# Side-chain replacements in an antibody against a Bacillales thioesterase

The antibody covers a patch of strands and neighbouring loops on a thioesterase from Bacillales, where charged side chains lie among hydrophobic and aromatic ones. All structures and binding effects described here come from a prediction model, not from laboratory measurement.

Target sequence: MEDVLEIVVRSTEIDVNGHVNNAKYLEYLEWGREGWYEKADLPYDKFLNMGIQTVTVNININYRKECRQNDQLSIITRPEKVGRNSYVLLQEIFNQHGVKCADALITCVAMDAETRKSREVPDELRALFN

Starting Fv: VH: EVQLVQSGAEVKKPGESLKISCKGSGYTSTDYAIGWVRQMPGKGLEWMGIILVQYGVARYSPSFQGQVTISADKSITTAYLQWSSLKASDTAMYYCARQDLTSDAGFEHWGQGTLVTVSS VL: DIVMTQTPLSSPVTLGQPASISCRSSQSLTEFGGNISLYWLQQRPGQPPRLLIYEASNRLSGVPDRFSGSGAGTDFTLKISRVEAEDVGVYYCMQSLGETVTFGGGTKVEIK

Antibody residues are labelled heavy or light and numbered sequentially along each chain, not by an antibody scheme.

1. Heavy Q99K replaces a CDR-H3 glutamine that hydrogen-bonds to the backbone of target H97. The mutant ranks higher than the start and is kept. Lysine lies against target G98, while several CDR-H2 contacts shift and heavy Q54 gains a hydrogen bond to target E2. The benefit may come from this wider resettling.

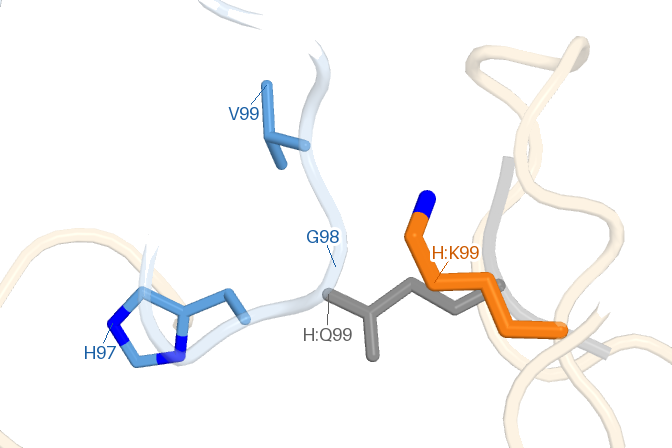
Heavy Q99K, with the old side chain gray, the new one orange, and target H97, G98 and V99 blue. Only one of the repeated predictions is pictured each time, with dashes for its possible hydrogen bonds; only those that persist from model to model count as bonds in the text.

2. Heavy D104E lengthens a CDR-H3 aspartate that pairs with target K65 in the starting model but has no stable contact in the best design so far. The ranking is essentially unchanged, so aspartate stays. Glutamate finds no lasting partner either.

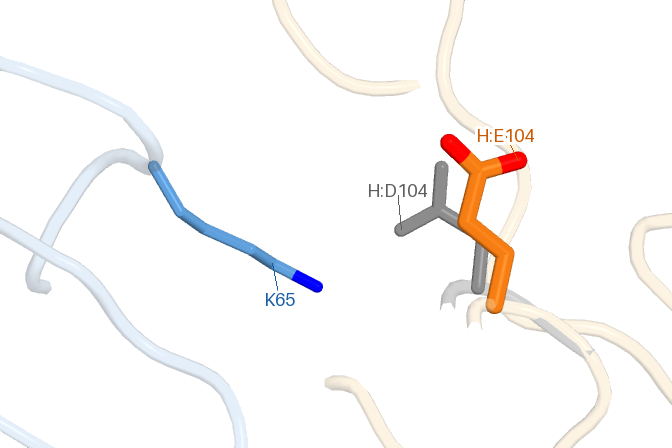
Heavy D104E with target K65.

3. Light V101I enlarges a CDR-L3 valine that only grazes target H97. The calculation favors it, and it is carried forward. Isoleucine rests against the histidine, suggesting that its extra carbon fills a small gap.

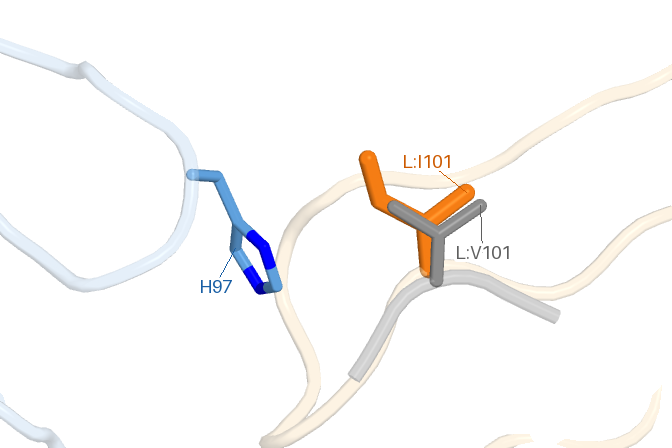
Light V101I with target H97.

4. Light T100N changes the adjacent threonine, also at the fringe of target H97. The mutant comes out level and is set aside. Asparagine remains just as peripheral, and hydrogen bonds gained and lost elsewhere may offset each other.

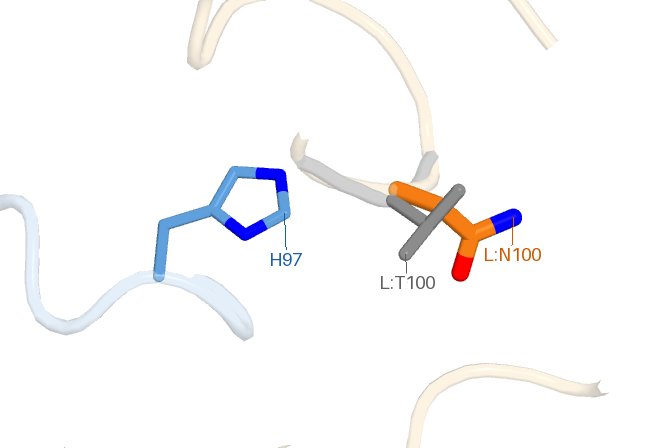
Light T100N with target H97.

5. Light E31D shortens a CDR-L1 glutamate lying against another acid, target E66. This mutant is predicted to bind better and becomes the best design so far. Aspartate keeps the same like-charge contact. A shorter side chain may fit more comfortably, but the contacts do not explain the gain.

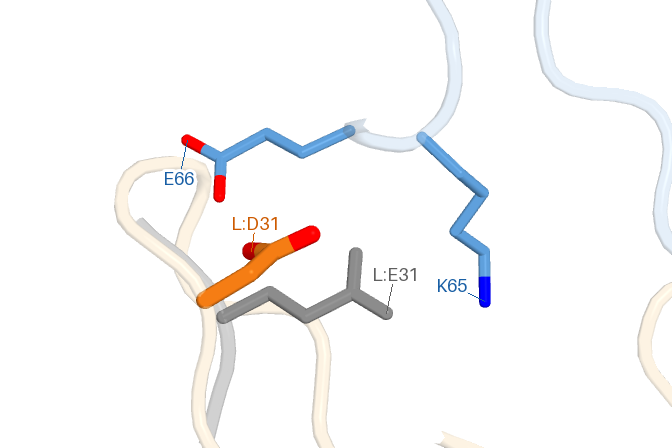
Light E31D with target K65 and E66.

6. Heavy I50Y puts an aromatic ring in place of a CDR-H2 isoleucine that touches target H97. It ranks far lower and is dropped. The model cannot place the antibody reliably, so crowding around the histidine is only a possible cause.

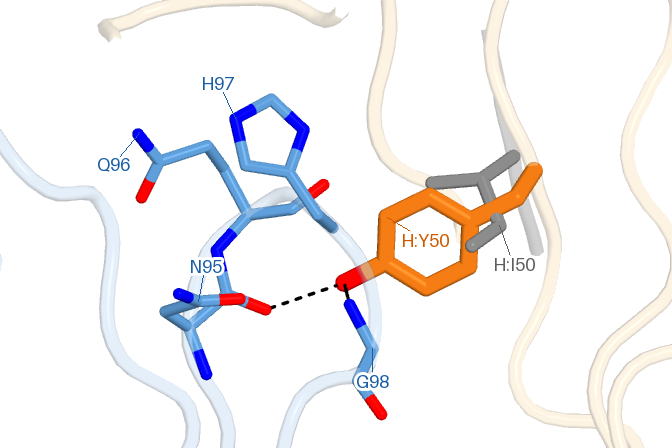
Heavy I50Y with target N95, Q96, H97 and G98.

7. Light D31N removes the charge from the aspartate beside target E66. The calculation strongly disfavors it, and aspartate stays. Asparagine hardly reaches that glutamate. Removing a like charge might be expected to help, but here keeping the contact seems to matter more.

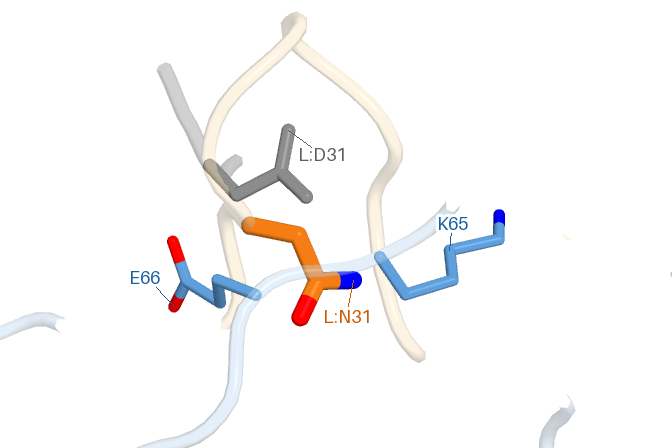
Light D31N with target K65 and E66.

8. Light I101L moves the branch point of the side chain resting on target H97. The prediction is about the same, and isoleucine is retained. Leucine only brushes the histidine, so close contact alone may not explain isoleucine's advantage over valine.

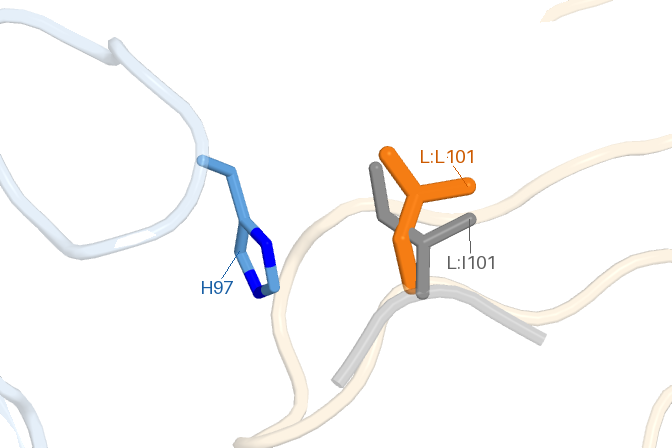
Light I101L with target H97.

9. Heavy Q54Y replaces a CDR-H2 glutamine that touches and hydrogen-bonds to target E2. The result is a near tie, leaving glutamine in place. Tyrosine makes both interactions too, and its ring apparently adds little.

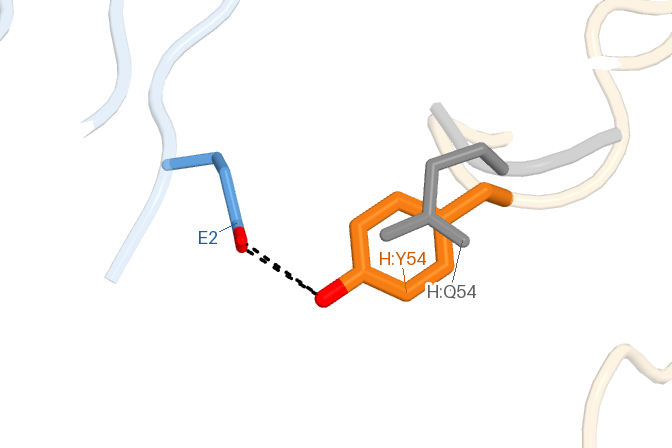
Heavy Q54Y with target E2.

10. Heavy D31L and light G98Y come together. The CDR-H1 aspartate scarcely meets target R78, while the CDR-L3 glycine hydrogen-bonds through its backbone to target Q96 and H97. The pair comes out far behind in the prediction and is discarded. Leucine stays marginal. Tyrosine leans on target R68 but loses the bond to target Q96, and bonds from light Q27 to target R68 and light N35 to target R64 also disappear. Bulk at the glycine may disturb the light-chain loops, although neither replacement is tested alone.

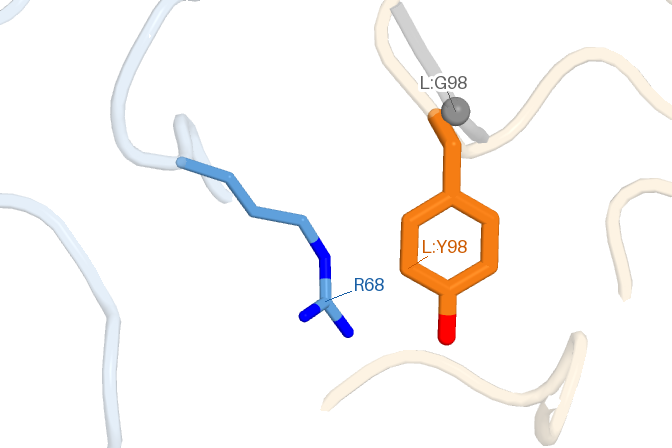
Light G98Y with target R68.

11. Heavy K99Q restores the starting glutamine where lysine now touches target G98 and V99. The mutant is predicted to bind far worse, so lysine remains. No reliable complex emerges to show why, but the direction agrees with the first mutant.

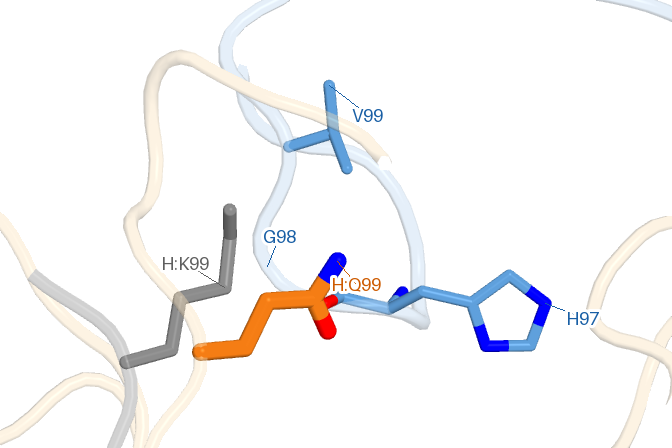
Heavy K99Q with target H97, G98 and V99.

12. Light G33F and light S96N replace a CDR-L1 glycine with no stable contact and a CDR-L3 serine lying against target H97. The pair ranks higher, and both are kept. Phenylalanine spreads across target Y63, R64, K65 and E66, asparagine preserves the histidine contact, and light D31 gains a hydrogen bond to the backbone of target E66. The newly covered loop is a plausible source of the gain, but the two effects cannot be separated.

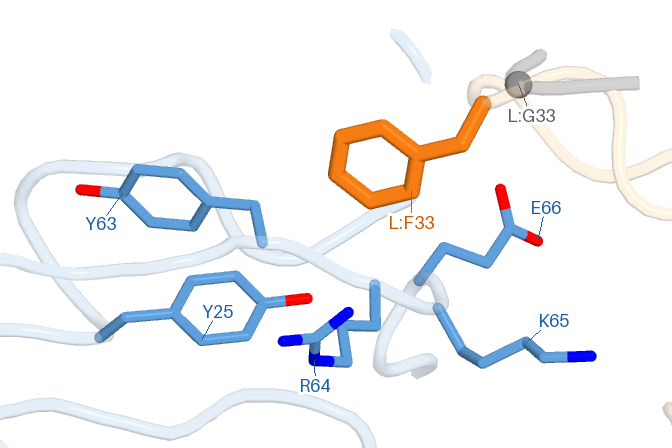
Light G33F with target Y25, Y63, R64, K65 and E66.

13. Heavy I50H exchanges the isoleucine against target H97 for a polar ring. It ranks far below the best design so far and is rejected. Histidine touches target Q96 and H97 and hydrogen-bonds to the backbone of the former. The added bond probably cannot repay a poorer shape or the cost of burying polar atoms.

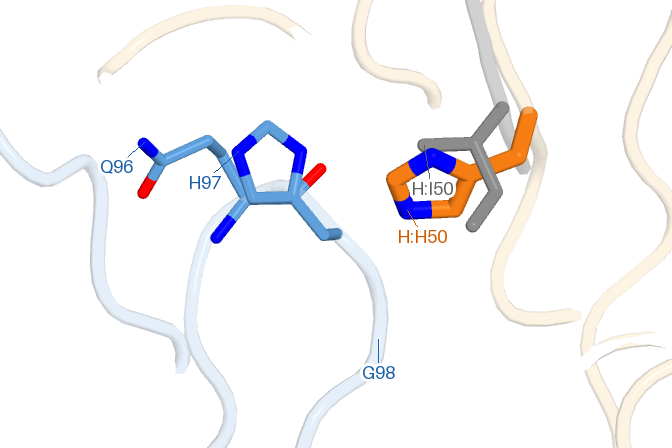
Heavy I50H with target Q96, H97 and G98.

14. Heavy L101Y replaces a CDR-H3 leucine seated on target F94 and G98. The mutant comes out behind in the prediction, and leucine stays. Tyrosine keeps the phenylalanine contact but loses the glycine, suggesting that a flat ring follows this surface less well than a branched chain.

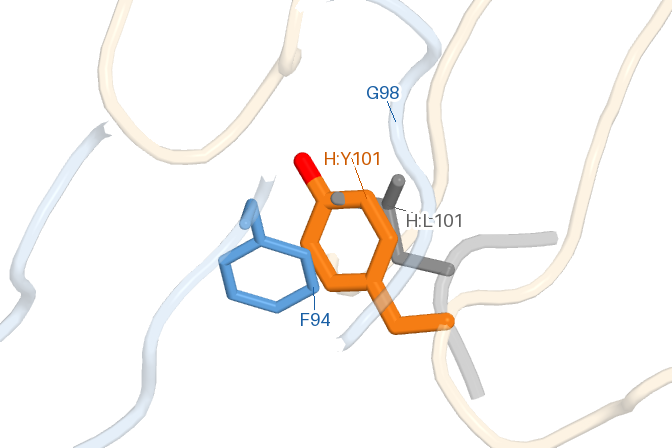
Heavy L101Y with target F94 and G98.

15. Heavy R59Y replaces a CDR-H2 arginine that forms a salt bridge with target E6, hydrogen-bonds to target Q72, and lies against target Q72 and Q96. The calculation favors the mutant, which is carried forward. Tyrosine still touches both glutamines and hydrogen-bonds to target S74. Heavy V57 regains contact with target V4, and heavy K99 bonds to the backbone of target G98. Together these may outweigh the salt bridge, an interaction often worth little when water competes for the charges.

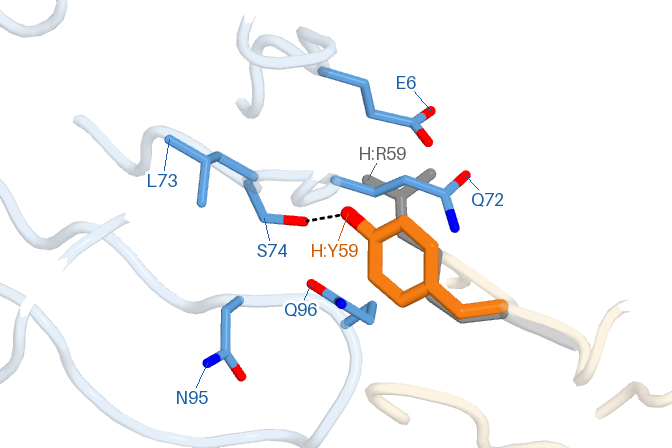
Heavy R59Y with target E6, Q72, S74 and Q96.

16. Heavy I50G and heavy V57H alter two CDR-H2 residues, the isoleucine on target H97 and the valine on target V4 and E6. Predicted binding is far worse, and neither is kept. Glycine makes no lasting contact, and histidine retains only target E6. Lost hydrophobic packing is a likely cause, though either replacement could be responsible.

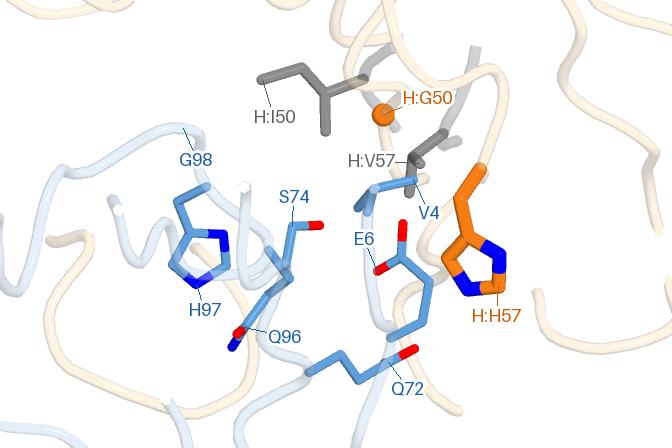
Heavy V57H and heavy I50G with target V4, E6, Q72, S74, Q96, H97 and G98.

17. Light F33L trades the ring spanning target Y63 through E66 for a smaller, branched side chain. The ranking barely moves, so phenylalanine stays. Leucine still covers target Y63, R64 and K65, which suggests that an aromatic ring is not essential here.

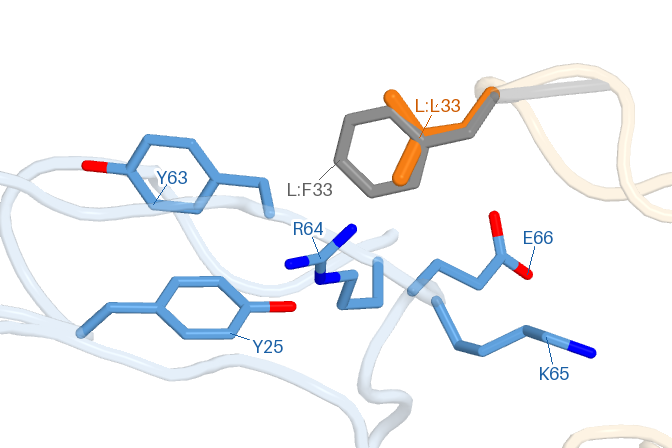
Light F33L with target Y25, Y63, R64, K65 and E66.

The best design overall carries heavy R59Y and Q99K with light E31D, G33F, S96N and V101I. It is predicted to bind far better than the start, and its interface is modelled with confidence.

Final Fv: VH: EVQLVQSGAEVKKPGESLKISCKGSGYTSTDYAIGWVRQMPGKGLEWMGIILVQYGVAYYSPSFQGQVTISADKSITTAYLQWSSLKASDTAMYYCARKDLTSDAGFEHWGQGTLVTVSS VL: DIVMTQTPLSSPVTLGQPASISCRSSQSLTDFFGNISLYWLQQRPGQPPRLLIYEASNRLSGVPDRFSGSGAGTDFTLKISRVEAEDVGVYYCMQNLGETITFGGGTKVEIK

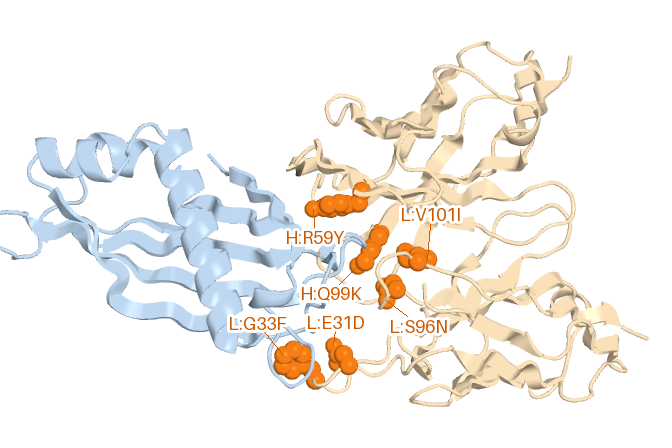
The final complex, with the target pale blue, the antibody pale orange, and side chains that differ from the start as orange spheres.

The predictions favor a binder that fits closely around the target loop bearing H97 and G98. That means branched hydrophobic side chains at heavy 50, heavy 101 and light 101, with isoleucine or leucine preferred to valine at the last, and lysine at heavy 99. On the neighbouring strands, they favor tyrosine at heavy 59 and accept either glutamine or tyrosine as the hydrogen-bond donor at heavy 54. Along target Y63 to E66, they prefer aspartate at light 31, and the leading designs have phenylalanine or leucine at light 33, tested only alongside asparagine at light 96.

The calculations disfavor tyrosine or histidine at heavy 50, tyrosine at heavy 101, glutamine at heavy 99 and asparagine at light 31. Paired replacements also caution, less conclusively, against adding bulk at light G98 or giving up the hydrophobic contacts of heavy I50 and V57.